# A helical minibinder against nucleoside diphosphate kinase regulator

The target is nucleoside diphosphate kinase regulator.

Target sequence: MEAAVLERTLTELDHIRLTRLVQRAAGSALAQANHPLCKLLDAADVVPSQAIPRDVVTMNSRVELWDPATEQCSTMTLRYPADADPASGAVSVMSPLGMELLGLPAGSTVRWGTADGRSHGAALVSVLFQPEAAGDYLA

Starting binder sequence: HLTEGEREARKAREAAELFDDFMRRLDERYAELAREAKRTGDWAEYRRLARALFDRLLGELFRNVRAVKAQ

The two are predicted to dock like this:
């Protein structure tokens, strides 16, 4: 709400697809309106796919994170839930980490909760692959 | 006088504090850069300066965490 809050940028296509995903997942208009992903979608700047900055995390982007708690640098790909596979680094956009990555530029920090109730943080070091930067606007 | 387990827990706490400080410093500096960009309209300059700052502070963080681990 205040000017220092993280700004997110989404492509029009990702915004449309993710809105439909939330509609299916929520089951009602009230549940949809209160869904954390819906709140992110409502606050985001939306641009044509050709206008998305190359360093912004879009759906199917591959990113590099550094986690100070584990001191490990890892690669992750942001996926729709049906394509998620945590063991291979394919993180669901519906997960706590996936929601925090969506629409952020490289040079951001992210913080999320895990199933054990702990809070984790990481530095979003780079976007290694963005479909839009490679000319794939339909990914 | 610390046991081995207590030393490792201290190192973990210190590393977590360094990361929290890194996040706080980034937020403060990004807010400063954003205020300037809002005043001038130059968001491309904001992105360039913010990225350079991120890279510099992340490098400092890597070094400081390594130093804590070497204790």
């Amino acid at each position: 709400m205040e000017a220092a809050v993280l700004e997110r940028t989404l492509t029009e296509l990702d915004h449309i697809r993710l809105t439909r995903l939330v509609q299916r997942a929520a089951g009602s208009a009230l549940a949809q309106a209160n869904h954390p992903l819906c709140k992110l979608l409502d606050a985001a700047d939306v641009v044509p796919s050709q206008a998305i900055p190359r360093d912004v995390v879009t759906m199917n982007s591959r990113v590099e994170l550094w986690d100070p708690a584990t001191e490990q640098c890892s690669t992750m790909t942001l996926r729709y839930p049906a394509d998620a596979d945590p063991a291979s680094g394919a993180v669901s956009v519906m997960s706590p980490l996936g929601m925090e990555l969506l629409g952020l530029p490289a040079g951001s920090t992210v913080r999320w909760g895990t199933a054990d109730g702990r809070s984790h943080g990481a530095a979003l070091v780079s976007v290694l692959f963005q479909p839009e930067a490679a000319g794939d606007y339909l990914a | 006088h610390l046991t081995e387990g207590e030393r490792e827990a201290r190192k973990a706490r210190e590393a977590a504090e360094l990361f929290d400080d890194f996040m706080r410093r980034l937020d403060e500096r990004y807010a400063e850069l954003a205020r300037e960009a809002k005043r001038t309209g130059d968001w491309a300059e904001y992105r360039r300066l913010a990225r350079a700052l991120f890279d510099r502070l992340l490098g400092e963080l890597f070094r400081n965490v390594r130093a804590v681990k070497a204790q």

Every structure and every verdict on binding here comes from prediction, not measurement.

## Binder positions 54 and 15

The first step sets F54Q against the template, meaning the best design so far and for now the starting sequence, and its predicted binding is inferior. The change swaps an aromatic ring on helix 2 for a polar amide. Neither design can be placed on the target with confidence, so there are no reliable contacts to explain the difference. F54 stays.

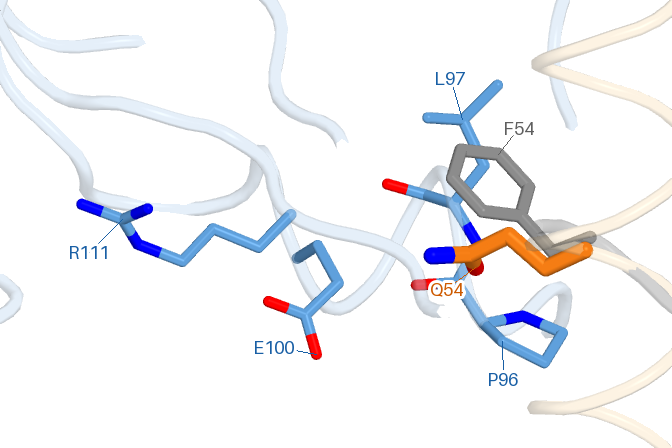
F54Q near target P96, L97, E100 and R111, with the old binder laid onto the new pose, the old side chain in gray, the new one in orange and target residues in blue. Here and below, any dashes link polar atoms that lie close in one sampled model; the text counts only contacts that most of the models share.

A15T, on helix 1, greatly improves predicted binding. With alanine the binder has no well-defined placement; with threonine it has one, and T15 rests against P68 in a target loop. Threonine adds a methyl and a hydroxyl, and since the modelled contact is packing, the extra bulk against the proline ring is the likelier benefit. T15 goes into the template.

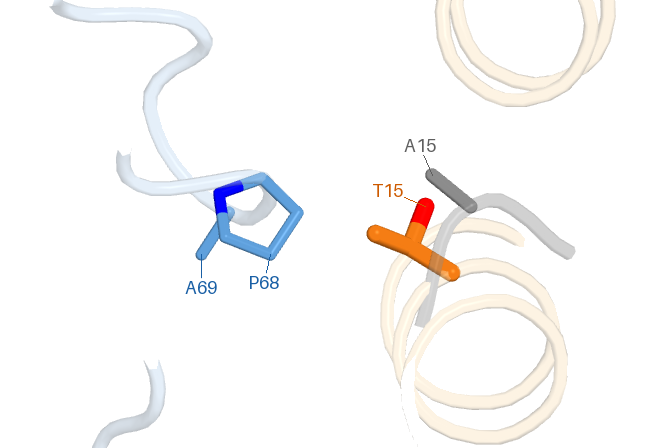
A15T beside target P68 and A69.

## Around target G107

With Y30F, the binder is expected to hold the target far less avidly. In the template, Y30 on helix 1 hydrogen-bonds to the backbone of G107 in a target strand, whereas the variant has no dependable docking. Phenylalanine keeps the ring and lacks only the hydroxyl, which points to that hydrogen bond as an anchor.

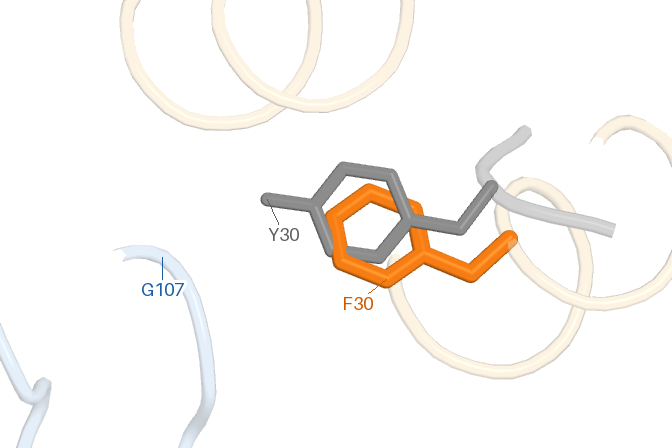
Y30F beside target G107.

Taking the template as the baseline, Y30L sharply lowers computed affinity. The bond to target G107 is gone, and leucine finds no lasting contact in its place. Hydrophobic bulk, whether aromatic or aliphatic, seems a poor substitute for a polar group that reaches the backbone, and the template keeps Y30.

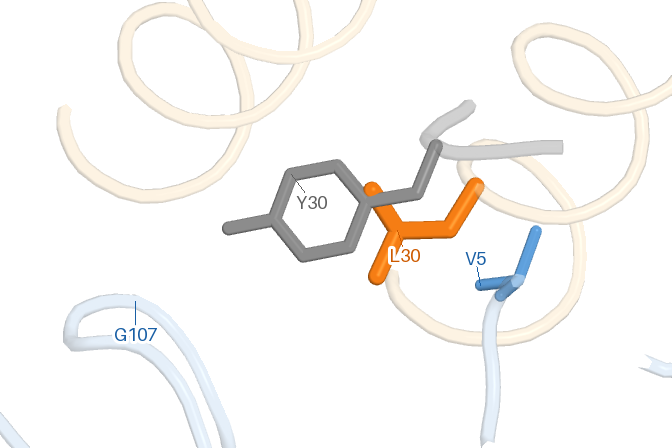
Y30L with target V5 and G107.

## The target's strands and the loop beside W66

The F19M+R51E variant is compared with the template, and its modelled binding proves far inferior. F19, on helix 1, normally lies across target P68, T109, G121 and A122, while R51, on helix 2, hydrogen-bonds to the backbone of target V125. After the changes, the binder's position is uncertain. Methionine lacks the flat face of a ring, and glutamate cannot donate a hydrogen bond as arginine does; either loss could be responsible.

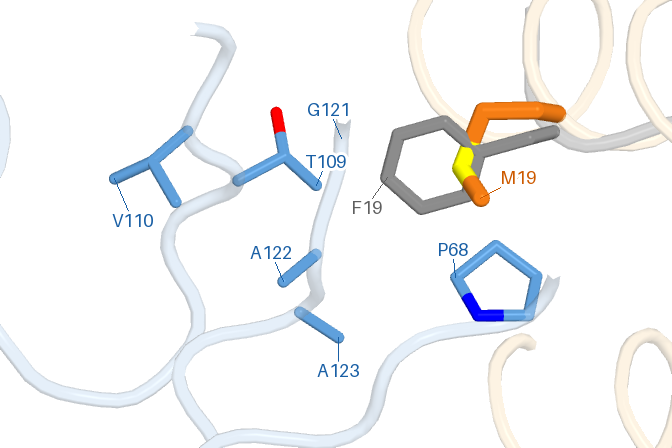
F19M, laid onto the earlier design's pose, with target P68, T109, V110, G121, A122 and A123.

T15W+F62L greatly weakens predicted binding. The template has T15 against target P68 and F62, on helix 2, against target W66, but the variant settles nowhere convincingly. Tryptophan may be too large beside the loop, and leucine may cover the target's indole ring less well than phenylalanine. This step cannot separate the two effects.

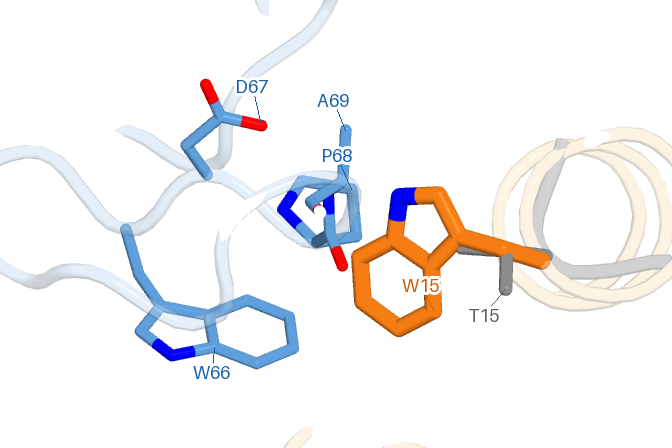
T15W, laid onto the earlier design's pose, with target W66, D67, P68 and A69.

With L58V+R66I, both on helix 2, the binder is predicted to bind much less avidly. Beforehand, L58 presses on target W66 and the binder's R66 only grazes target E71; afterwards, no arrangement of the complex is trustworthy. The shorter valine is a natural suspect, since it may fall short of the tryptophan, but both new residues are also beta-branched and less suited to a helix.

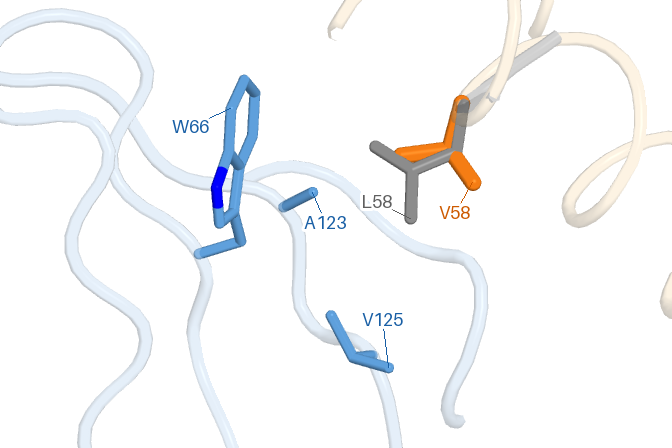
L58V, laid onto the earlier design's pose, with target W66, A123 and V125.

Relative to the template, V65D+R66K lowers computed affinity by a wide margin. V65 nestles among target W66, P68 and E71, with the binder's R66 at the fringe, and the variant loses that defined fit. Lysine preserves the positive charge, whereas aspartate would bring a carboxylate up to a hydrophobic surface and an acidic neighbour. That makes V65D the more plausible cause, though it is not tested alone.

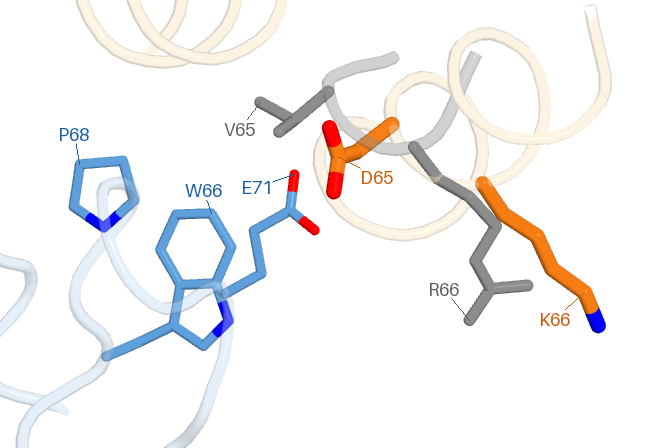
V65D+R66K with target W66, P68 and E71.

Set against the template, D20W+M23D comes out far inferior in predicted binding. On helix 1, D20 forms a salt bridge with target R111, and M23 lies along target T109 and R111. The variant cannot be docked reliably. Tryptophan cannot form that salt bridge, and an aspartate one turn along apparently fails to compensate, perhaps because it puts charge where a nonpolar side chain belongs.

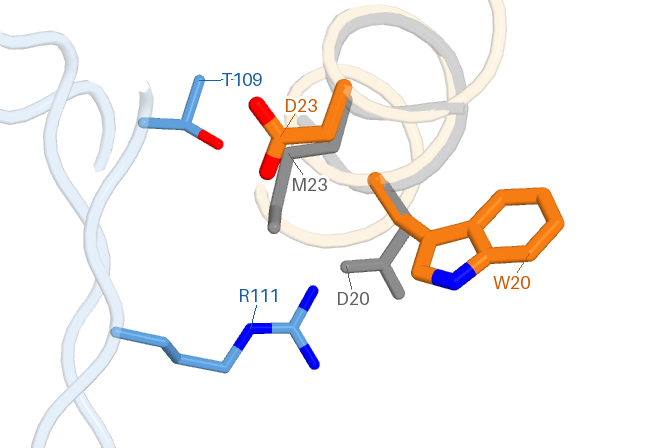
D20W+M23D, laid onto the earlier design's pose, with target T109 and R111.

F19K+F62R weakens modelled binding. The binder sits differently on the target: where F19 spans target P68, T109, G121 and A122, K19 touches target P68 and E71, hydrogen-bonding to the backbone of the first and forming a salt bridge with the second. R62 merely brushes target W66 and E71, in place of the packing F62 provides on W66. The new polar contacts look attractive, but they seem not to repay the loss of two aromatic rings.

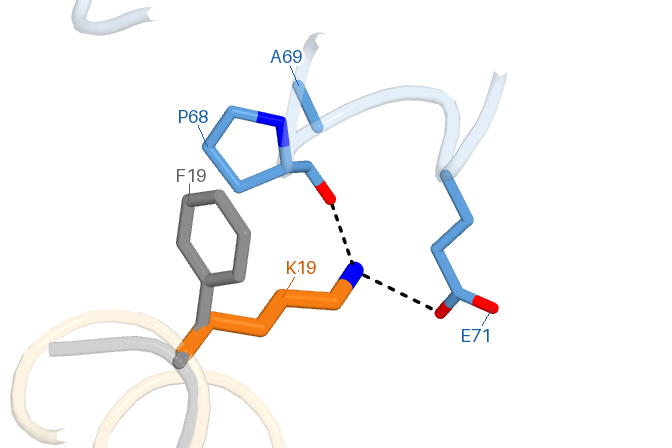
F19K with target P68, A69 and E71, the old binder laid onto the new pose.

With F19Y+F54L, binding is expected to be far less avid. In the template, F19 occupies its patch by target P68, and F54 covers target G107, A123 and V125; the variant has no clear binding mode. Both changes look conservative, but the added hydroxyl may be hard to accommodate, and leucine may spread less well than a ring over small strand residues.

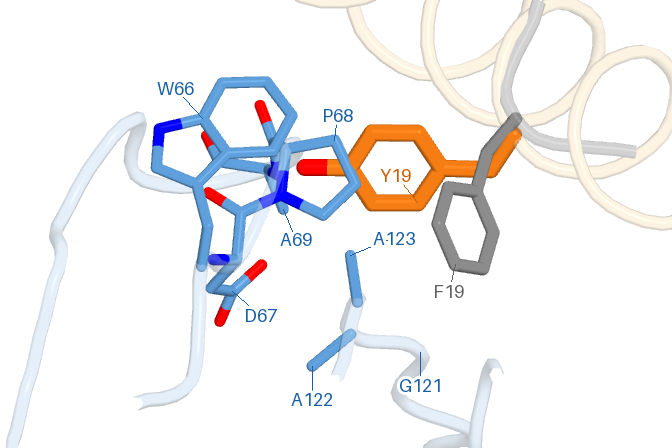
F19Y, laid onto the earlier design's pose, with target W66, D67, P68, A69, G121, A122 and A123.

Against the same baseline, Y30Q+F62W greatly lowers predicted affinity. The bond from Y30 to target G107 and the contact of F62 with target W66 give way to an uncertain placement. Glutamine can hydrogen-bond but is shorter and more flexible than tyrosine, while tryptophan may crowd the target's own indole. The template still carries only A15T.

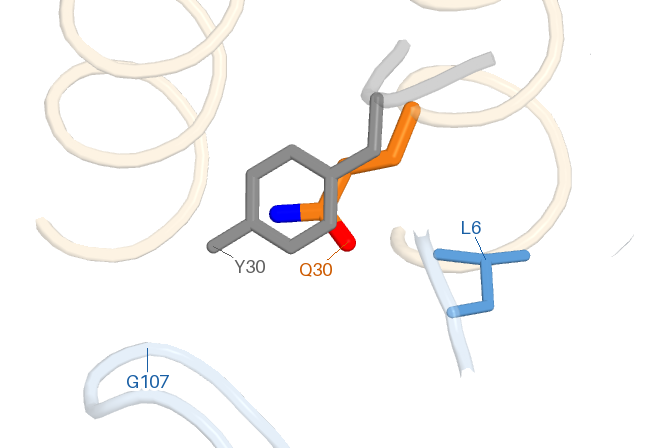
Y30Q with target L6 and G107.

## Around target T109 and R111

The M23V+L53A variant is weighed against the template, and its computed binding is superior. M23 contacts both target T109 and R111, whereas V23 touches only T109, and the binder's F19 now packs against R111. The smaller side chain may leave the arginine room to meet the ring. Position 53, on helix 2, makes no persistent target contact as leucine or alanine, though an indirect contribution cannot be excluded. Both changes enter the template.

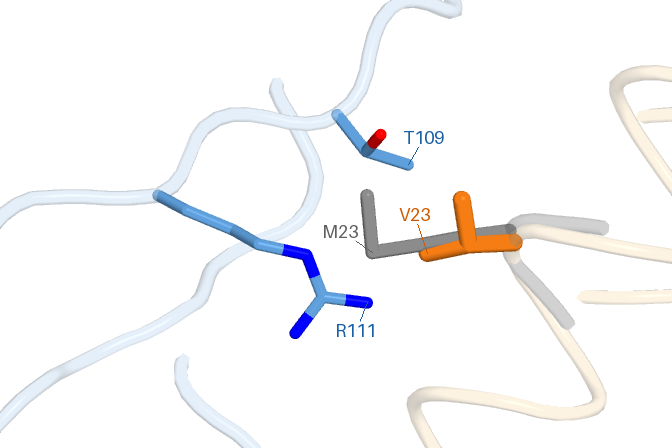
M23V with target T109 and R111.

## Along the target strand from G121 to V125

K38L+R51L severely weakens predicted binding. Position 38, on helix 1, only skims target M1 with either side chain. At position 51, the hydrogen bond to the backbone of target V125 is replaced by a glancing contact with target A106. Leucine's side chain cannot make that bond, so R51L is the likelier cause, although the two changes come together.

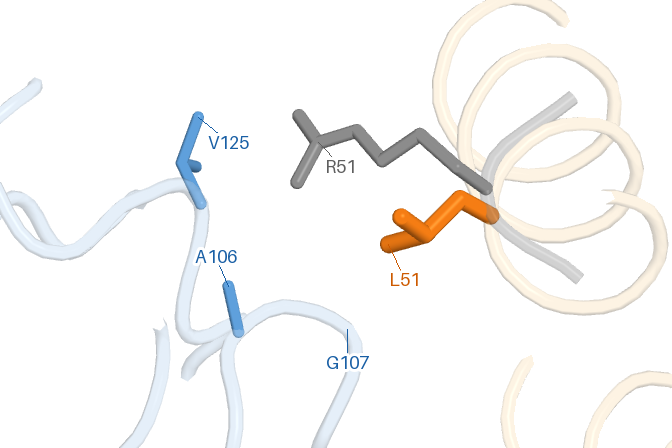
R51L with target A106, G107 and V125.

With F19I, the modelled binder holds the target far less avidly. F19 now bridges target P68, R111, G121 and A122, and with isoleucine there is no credible docking. This single change shows that position 19 matters in its own right. A branched aliphatic side chain probably cannot match a flat ring lying over glycine and alanine, where the strand backbone is accessible.

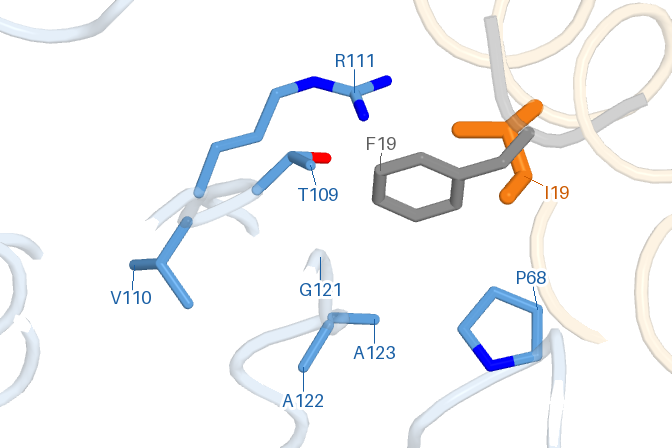
F19I with target P68, T109, V110, R111, G121, A122 and A123.

Compared with the template, Y46N+R51P lowers expected affinity. Position 46, on helix 2, has no consistent target contact before or after, while P51 gives up the bond to target V125 and gains nothing. Proline has no hydrogen-bond donor and may also distort the helix. The contacts do not explain why this pair costs less than K38L+R51L.

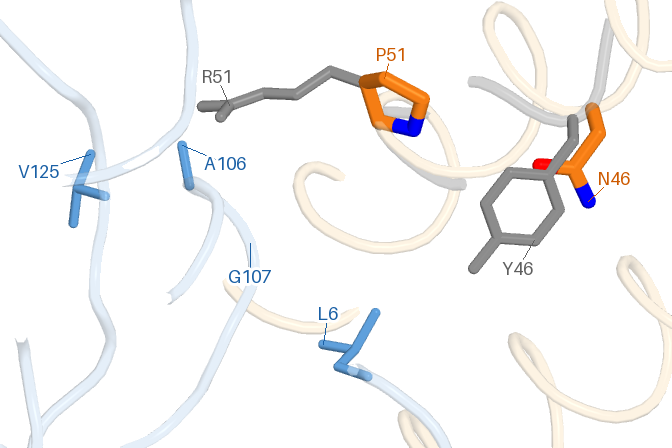
Y46N+R51P with target L6, A106, G107 and V125.

The F19L+F54L variant is set against the template, and its predicted binding is far inferior. It removes the ring on target P68, R111, G121 and A122 along with the ring on target G107, A123 and V125, and the complex becomes ill-defined. Leucine keeps both positions hydrophobic, so size and shape probably matter at one or both. The template is unchanged.

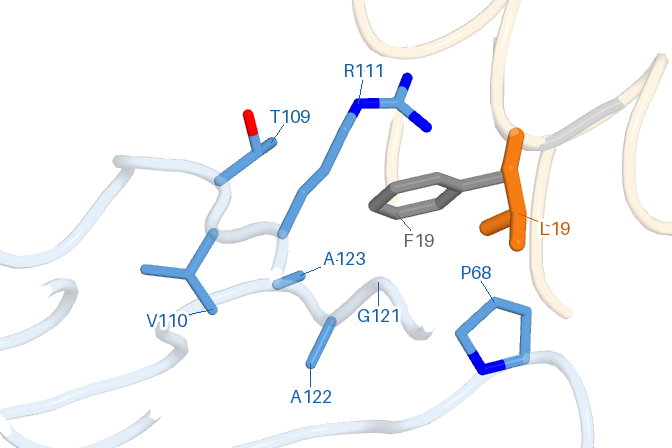
F19L, laid onto the earlier design's pose, with target P68, T109, V110, R111, G121, A122 and A123.

## The whole interface

The best design is A15T+M23V+L53A. Its predicted binding is far better than that of the start, and its interface is modelled with confidence.

Final binder sequence: HLTEGEREARKARETAELFDDFVRRLDERYAELAREAKRTGDWAEYRRLARAAFDRLLGELFRNVRAVKAQ

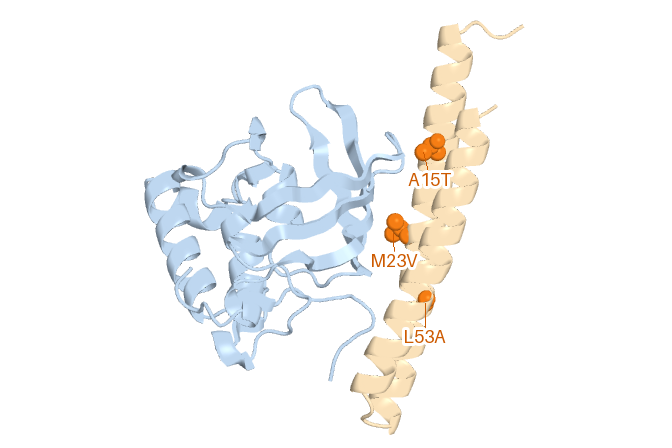
The final complex, with the target in pale blue, the binder in pale orange and the side chains that differ from the start as orange spheres.

The predictions favor a binder that lays hydrophobic side chains over the target's strands and adjoining loop, secured by hydrogen bonds to the backbone. On helix 1, single changes support threonine at 15 against target P68, phenylalanine at 19 over target G121 and A122, and tyrosine at 30, which bonds to target G107 and also rests on target L6. D20 supplies a negative charge for target R111, while F22 and a compact V23 cover target T109.

On helix 2, the evidence comes mostly from paired changes and is less specific. The favored design has arginine at 51 to reach the backbone of target V125, phenylalanine at 54 over target G107, A123 and V125, and nonpolar L58, L61, F62 and V65 around target W66. K69 bonds to the backbone of target A69 and lies against target E71, though, like binder F22 and L61, it is never varied.

The predictions disfavor removing the backbone-bonding groups at binder positions 30 and 51, putting charge into the hydrophobic contacts, and replacing the phenylalanines at 19, 54 and 62, even with residues that look similar.